Biochemist: What surface does this nanobody cover on its target, the DUF2019 domain-containing protein from Geobacter sp. DSM 9736?

The target sequence is MSDEKVSRLQIRFTAAAKAHHDAIESMDEVRAVSHARLIEGLACSLRQLGDAGHGAVMALLACDEDAVAGMAAVCFIRSHTENSVAILRRLSEKHDLLGFRASVALERWEAGEWGP

The starting nanobody is EVQLVESGGGLVQAGESLRLSCAASGSISKWDMLGWYRQPPGKQREGVAAIYRGDIIRYAESVKGRFAISKANAKNTVYLQMNSLRPEDTAVYYCKVEQSGNPYWGQGTQVTVSS

In silico complex, binder last:
């Protein structure tokens, strides 16, 4: 149950985050919105697992793929604040679209405008 | 508040060029994103080109090499140069600006490309 379900959620999150990044890079907003909604559902499922999901969230935050680590940082900033902020700060130094998006996310977080 | 007005649309033959302009009311000096989108007949609106903060530029795959986005900050204006136009480029073209996560859209300008 828990380990197999957690692993599937992590794999799907990883794939969806990469697909979302590819869509953003090519200005494919329909696919970007579709993948963002999928990612939101996967993140919700991981949060609902509580401690059982913690290992997966940490693995996503530590992912070598910046698109995955960045998306995980956005999704889990409330529960994994220190790790997530560190990832967004690192990404925001990049001169690319991931860096820009990370910088906007950090600005919203630090301004108290994250939303629910 | 930012108001956006597009101009430069029209009817052209395949292979010709058009230049779209988007004039912004008020200052947009601290914008996050300036972009062009289009809605082809019977389809959802799709992204065409964008300039993000830091002068990061992205294009849809279908327009790379043919379209060029640019801006003139002193005029609060964004441009879309469209070369080698094809019938599939026929659409209503919209200008978009994002500031602090808030999108602002223009009214759209029709571009029709005939064979």
């Amino acid at each position: 149950m828990s380990d197999e379900k957690v692993s599937r959620l992590q794999i799907r999150f990883t794939a969806a985050a990469k697909a979302h990044h590819d869509a953003i890079e090519s200005m494919d907003e329909v696919r970007a919105v579709s993948h963002a909604r999928l990612i939101e559902g996967l993140a919700c499922s991981l949060r609902q697992l509580g401690d059982a999901g913690h290992g997966a969230v940490m693995a996503l935050l530590a992912c070598d793929e910046d698109a995955v680590a960045g998306m995980a940082a956005v999704c889990f900033i409330r529960s994994h604040t220190e790790n997530s902020v560190a990832i967004l700060r690192r990404l925001s130094e990049k001169h690319d679209l991931l860096g820009f998006r990370a910088s906007v996310a950090l600005e919203r977080w630090e301004a108290g405008e994250w939303g629910p | 508040e930012v108001q956006l007005v597009e101009s430069g649309g029209g009817l052209v033959q395949a292979g010709e060029s058009l230049r779209l302009s988007c004039a912004a009311s008020g200052s947009i000096s601290k914008w996050d994103m300036l972009g062009w989108y289009r809605q082809p007949p019977g389809k959802q609106r799709e992204g065409v080109a964008a300039i993000y903060r830091g002068d990061i530029i992205r294009y849809a795959e279908s327009v790379k090499g043919r379209f060029a986005i640019s801006k003139a900050n002193a005029k609060n204006t964004v441009y879309l140069q469209m070369n080698s136009l094809r019938p599939e480029d026929t659409a209503v073209y919209y200008c978009k600006v994002e500031q602090s996560g808030n999108p602002y859209w223009g009214q759209g300008t029709q571009v029709t490309v005939s064979s």

Structural biologist: A patch of helices and loops, where the target's hydrophobic M27, L97 and F100 lie among acidic E25, E29, D96 and E107. The nanobody meets it mostly through CDR2. Numbering runs sequentially along each chain, without an antibody scheme. All structures and binding effects here are a prediction model's presumably reasonable guesses, not measurements.

Biochemist: Will the target be bound less tightly after Y to W at position 59, in CDR2?

Structural biologist: Yes, far less tightly, by prediction. Y59 only grazes the target's E25, S26 and M27, and tryptophan finds no lasting contact. The nanobody shifts, its D32 leaving target F100 and its Y37 losing both packing and a hydrogen bond with target E29. The larger ring probably doesn't fit the original arrangement.

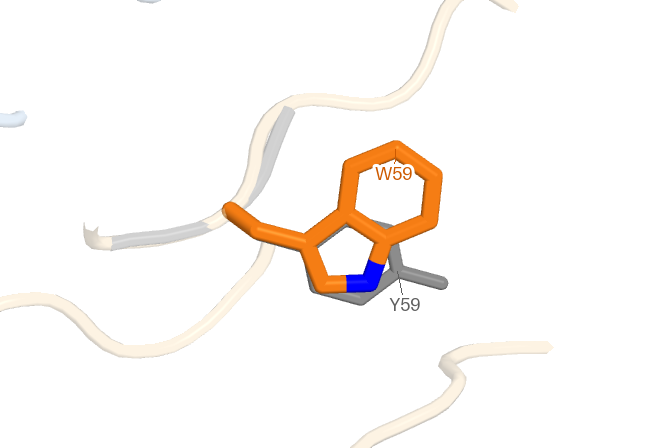
Y to W at position 59, with the parent laid onto the new pose, the old side chain gray and the new orange; target residues, blue elsewhere, are too distant to appear. Here and below, any dashes link polar atoms that lie close in one sampled model; a bond that most other predictions lack is treated as absent in the text.

Biochemist: How would you categorise R to Y at position 58, also in CDR2?

Structural biologist: Strongly affinity-reducing, as modelled. R58 lies against the target's E25 and L97 and forms a salt bridge with E25. Tyrosine touches both and hydrogen-bonds to E25, so the missing positive charge is the likely cost.

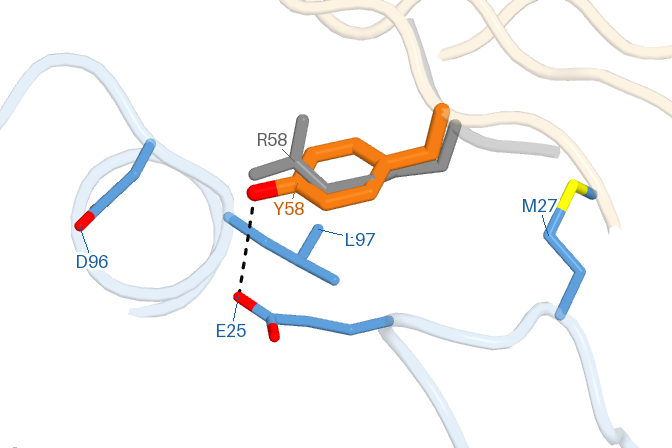
R to Y at position 58, beside target E25 and L97.

Biochemist: Would R to P at position 53, in CDR2, be worth keeping?

Structural biologist: No, predicted binding declines sharply. R53 rests on the target's F100, hydrogen-bonds to S103 and makes a salt bridge with E107. Proline retains only the F100 contact, having nothing to offer either polar partner.

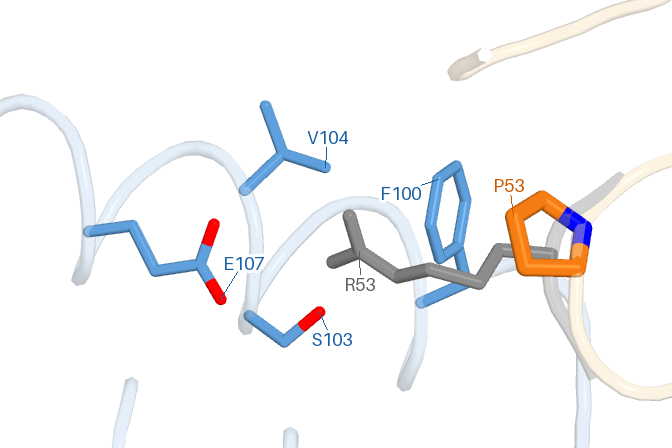
R to P at position 53, with target F100, S103 and E107.

Biochemist: Does R to Q at position 58 loosen the hold on the target?

Structural biologist: Yes, the computed hold is much looser. Glutamine hydrogen-bonds to the backbone of target I24 and E25 and sits against E25 and M27, but the salt bridge and the L97 contact disappear. Neutral hydrogen bonding again seems a poor replacement for the charge pair.

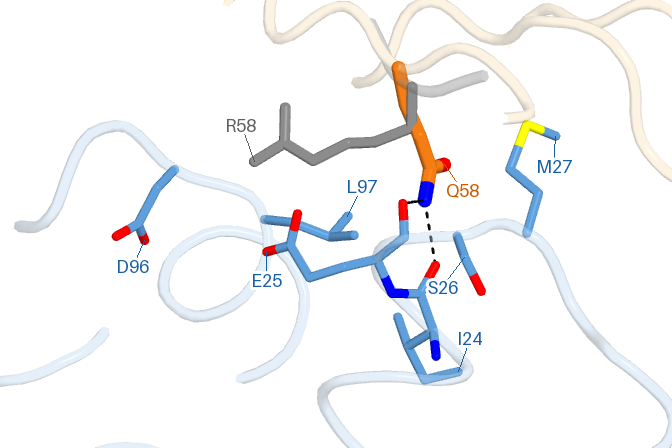
R to Q at position 58, near target I24, E25, M27 and L97.

Biochemist: Which category fits R to S at position 53?

Structural biologist: Affinity-reducing, in the prediction. Serine still touches target F100 but loses arginine's links to S103 and E107, presumably because it is short and uncharged. The setback is plain, though milder than with proline, which may also constrain the loop.

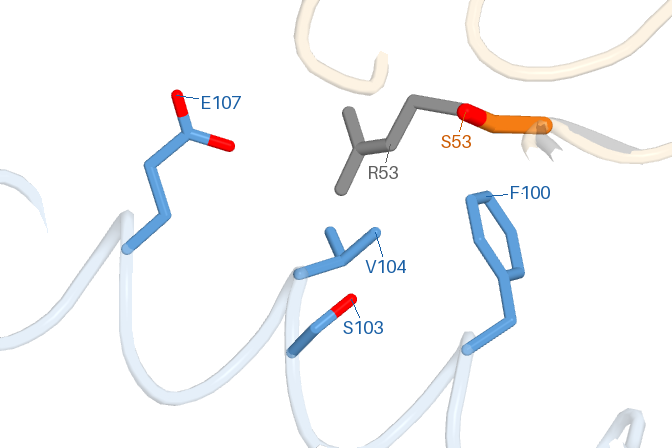
R to S at position 53, facing target F100, S103 and E107.

Biochemist: Suppose a mutant combines R to Y at position 58 with G to D at position 101, in CDR3. Is that worth adopting?

Structural biologist: No, binding is expected to fall steeply. In the parent, R58 pairs with target E25 and G101 has no stable contact. The mutant cannot be placed reliably, so its contacts are unknown. The tyrosine is already damaging alone, leaving the aspartate's share unclear.

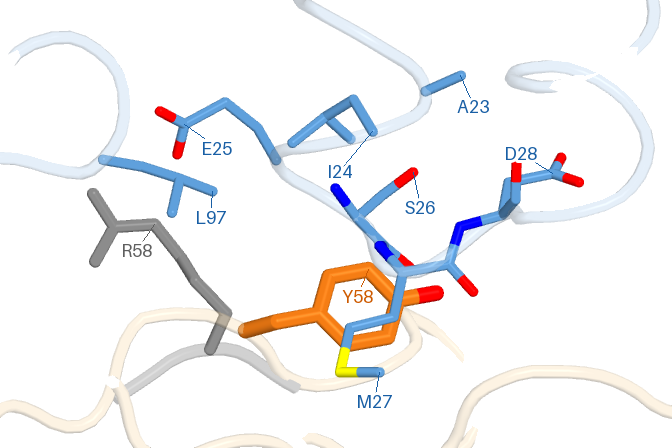
R to Y at position 58, with the mutant laid onto the parent's pose near target E25, M27 and L97.

Biochemist: Will binding be weaker after I to Q at position 56, in CDR2?

Structural biologist: Yes, it is predicted to be much weaker. I56 leans against target D96, whereas glutamine yields no trustworthy pose. A polar side chain might look suitable beside an aspartate, but isoleucine's nonpolar packing may matter more.

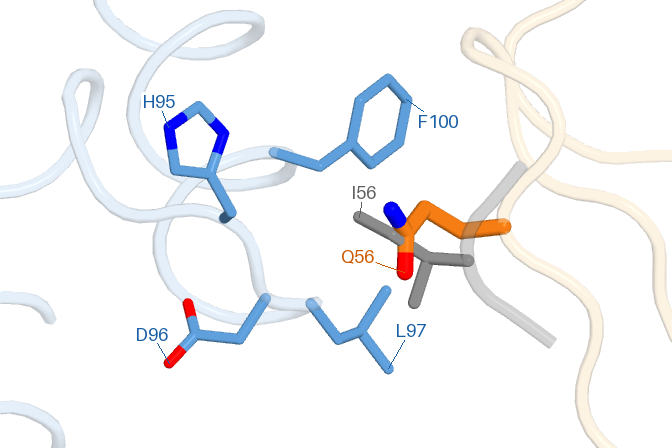
I to Q at position 56, with target H95, D96, L97 and F100.

Biochemist: How do you classify I to T at position 56?

Structural biologist: As strongly affinity-reducing in the model. Isoleucine's contact with target D96 gives way to an uncertain placement of the nanobody. Threonine is beta-branched too, but smaller and more polar, which suggests that branching alone is insufficient.

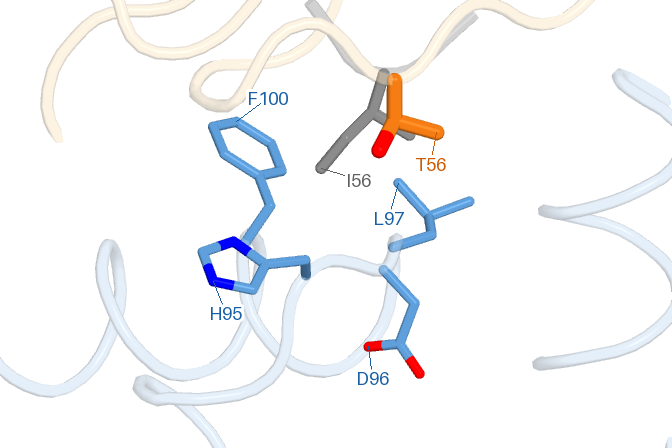
I to T at position 56, near target D96 and L97.

Biochemist: If I to K at position 56 were adopted, would it earn its place?

Structural biologist: No, computed binding drops greatly. Lysine could in principle pair with target D96, which isoleucine merely touches, yet no dependable pose emerges. With no contacts to read, I can only infer from these substitutions that the position prefers hydrophobic bulk.

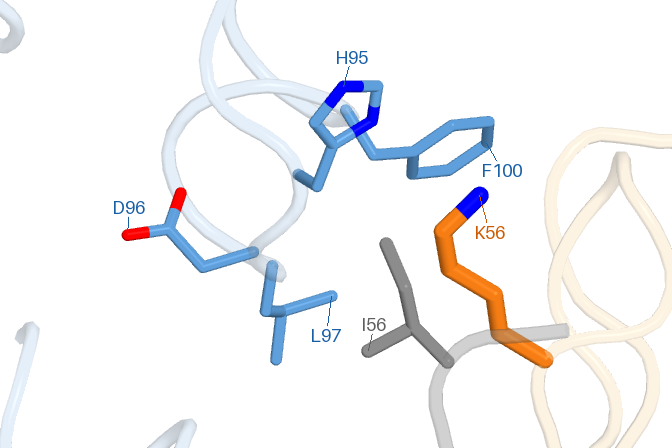
I to K at position 56, beside target H95 and D96.

Biochemist: Will the target be held less tightly with K to S at position 30, in CDR1, plus G to R at position 101?

Structural biologist: No, more tightly, by prediction, and this mutant becomes the parent. Position 30 makes no steady contact before or after. Unlike glycine, R101 reaches the target, forming a salt bridge with E113 and lying against R108 despite their like charges. That new reach plausibly helps, though this comparison cannot separate the substitutions.

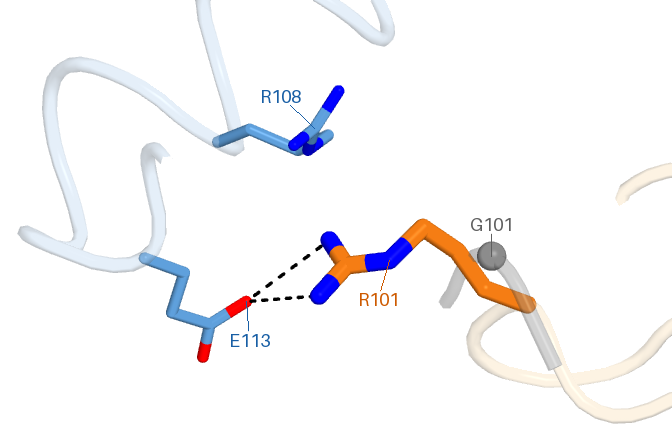
G to R at position 101, with target R108 and E113.

Biochemist: How would you categorise R to N at position 101?

Structural biologist: Strongly affinity-reducing, as computed. Asparagine loses the salt bridge to target E113 and only brushes R108, where arginine packs. Since the nanobody still carries S30, this isolates R101 as important in this parent, probably for its length and charge.

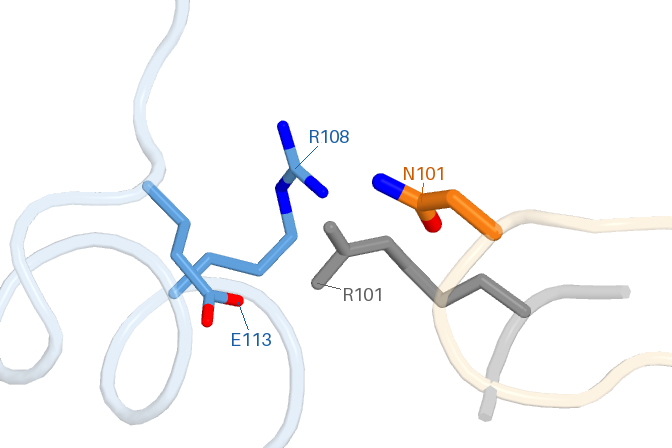
R to N at position 101, near target R108 and E113.

Biochemist: Is Y to F at position 52, in CDR2, together with R to M at position 101 worth keeping?

Structural biologist: No, modelled binding declines heavily. Phenylalanine preserves tyrosine's packing against target L97 and F100. Methionine touches target V104 and R108 but gives up the E113 salt bridge, and the nanobody's framework Y37 slips off target M27. The lost charge is a reasonable suspect, but the missing tyrosine hydroxyl could also contribute.

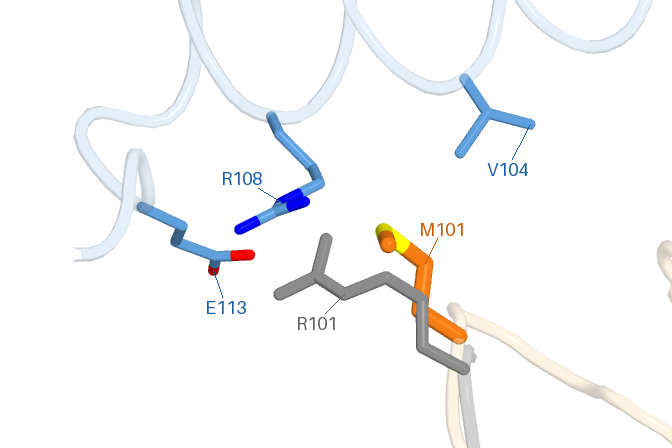
R to M at position 101, with target V104, R108 and E113.

Biochemist: Does D to R at position 32, in CDR1, weaken the grip?

Structural biologist: No, the predicted grip tightens, and this is the new parent, with S30 and R101 retained. Aspartate contacts only target F100. Arginine keeps that, adds V104 and forms a salt bridge with E107, although the nanobody's R101 stops packing against target R108. A long, positive side chain seems well suited to crossing this hydrophobic patch to reach an acid.

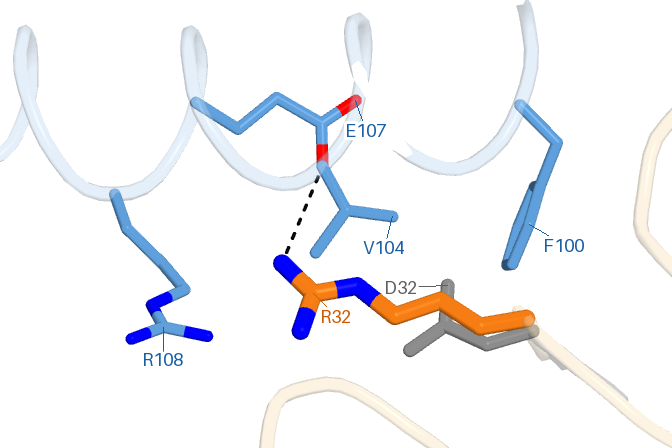
D to R at position 32, beside target F100, V104 and E107.

Biochemist: Where does Y to R at position 52 fall: enhancing, reducing or neutral?

Structural biologist: It is expected to reduce affinity greatly. Y52 lies against the target's L97 and F100, and with arginine there is no credible pose to inspect. Those nonpolar neighbours probably suit an aromatic ring much better than a charged group.

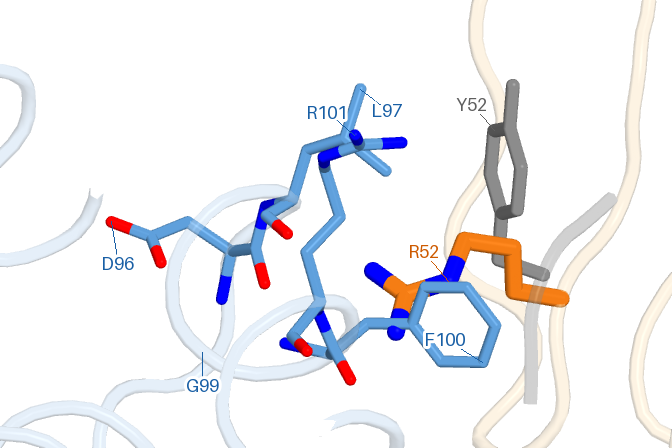
Y to R at position 52, with the mutant laid onto the parent's pose near target D96, L97 and F100.

Biochemist: Would you keep R to W at position 53 combined with R to H at position 58?

Structural biologist: No, predicted binding is far poorer. Tryptophan stays on target F100 but drops the links to S103 and E107. Histidine still touches target E25 and L97, with a hydrogen bond replacing the E25 salt bridge. The nanobody's R101 regains its packing against target R108, apparently too little to compensate. Neither substitution is isolated, but both remove charge pairs, as in the earlier mutants at these positions.

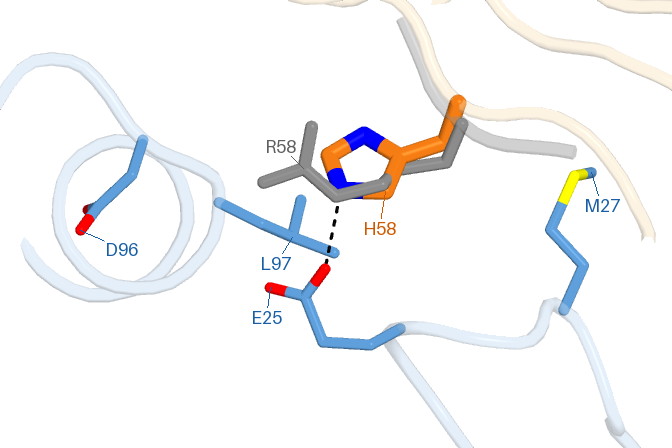
R to H at position 58, with target E25 and L97.

Biochemist: Will the target be bound less tightly after Q to I at position 99 and R to S at position 101, both in CDR3?

Structural biologist: No, about equally tightly in the model, so the parent stays. Neither residue at position 99 has a lasting contact. In this parent R101 only skims target E113, and serine only skims R108. Perhaps R101 matters less once R32 is present, though isoleucine could be offsetting a loss in some way the contacts don't show.

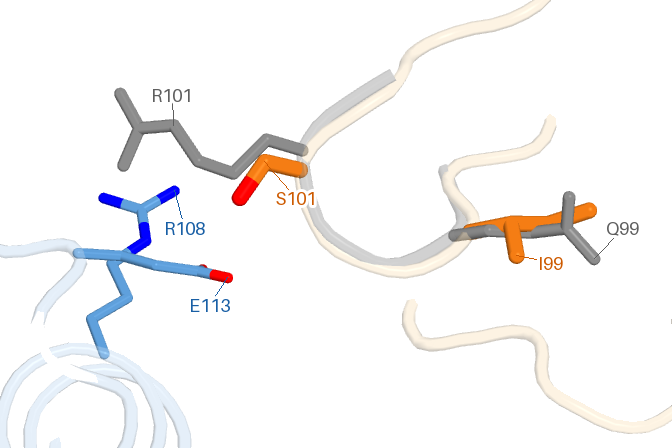
R to S at position 101 and Q to I at position 99, with target R108 and E113.

Biochemist: Which design comes out best overall?

Structural biologist: The one carrying K to S at position 30, D to R at position 32 and G to R at position 101. It is predicted to bind far better than the starting nanobody, with a confidently modelled interface.

Its sequence is EVQLVESGGGLVQAGESLRLSCAASGSISSWRMLGWYRQPPGKQREGVAAIYRGDIIRYAESVKGRFAISKANAKNTVYLQMNSLRPEDTAVYYCKVEQSRNPYWGQGTQVTVSS

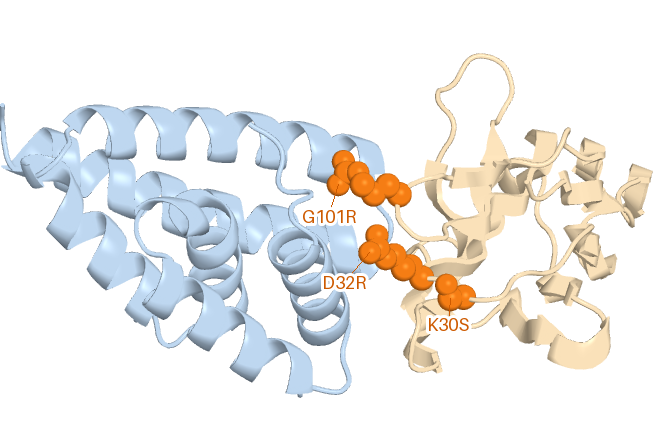
The whole final complex, with the target pale blue, the nanobody pale orange and the side chains that differ from the start as orange spheres.

Biochemist: So what does this target want from a binder?

Structural biologist: The predictions favor nonpolar packing around the target's L97 and F100, with arginines reaching the neighbouring acids. On the nanobody, R58 pairs with target E25, while R32 and R53 both lie against target F100 and pair with E107. They also favor keeping aromatic Y52 against target L97 and F100, and hydrophobic I56 against target H95 and D96. The nanobody's Y37 and A50 complete the interface at target E29 and M27 respectively, though no mutant probes them. Arginine at position 101 looks valuable when it bridges to target E113, and less clearly so alongside R32.

The predictions argue against trading the arginines at 53 and 58 for neutral residues, even ones that still pack or hydrogen-bond. They also disfavor polar or charged residues at 56, arginine at 52 and tryptophan at 59. Positive charge appears to help where it can reach a target acid while leaving the hydrophobic packing intact.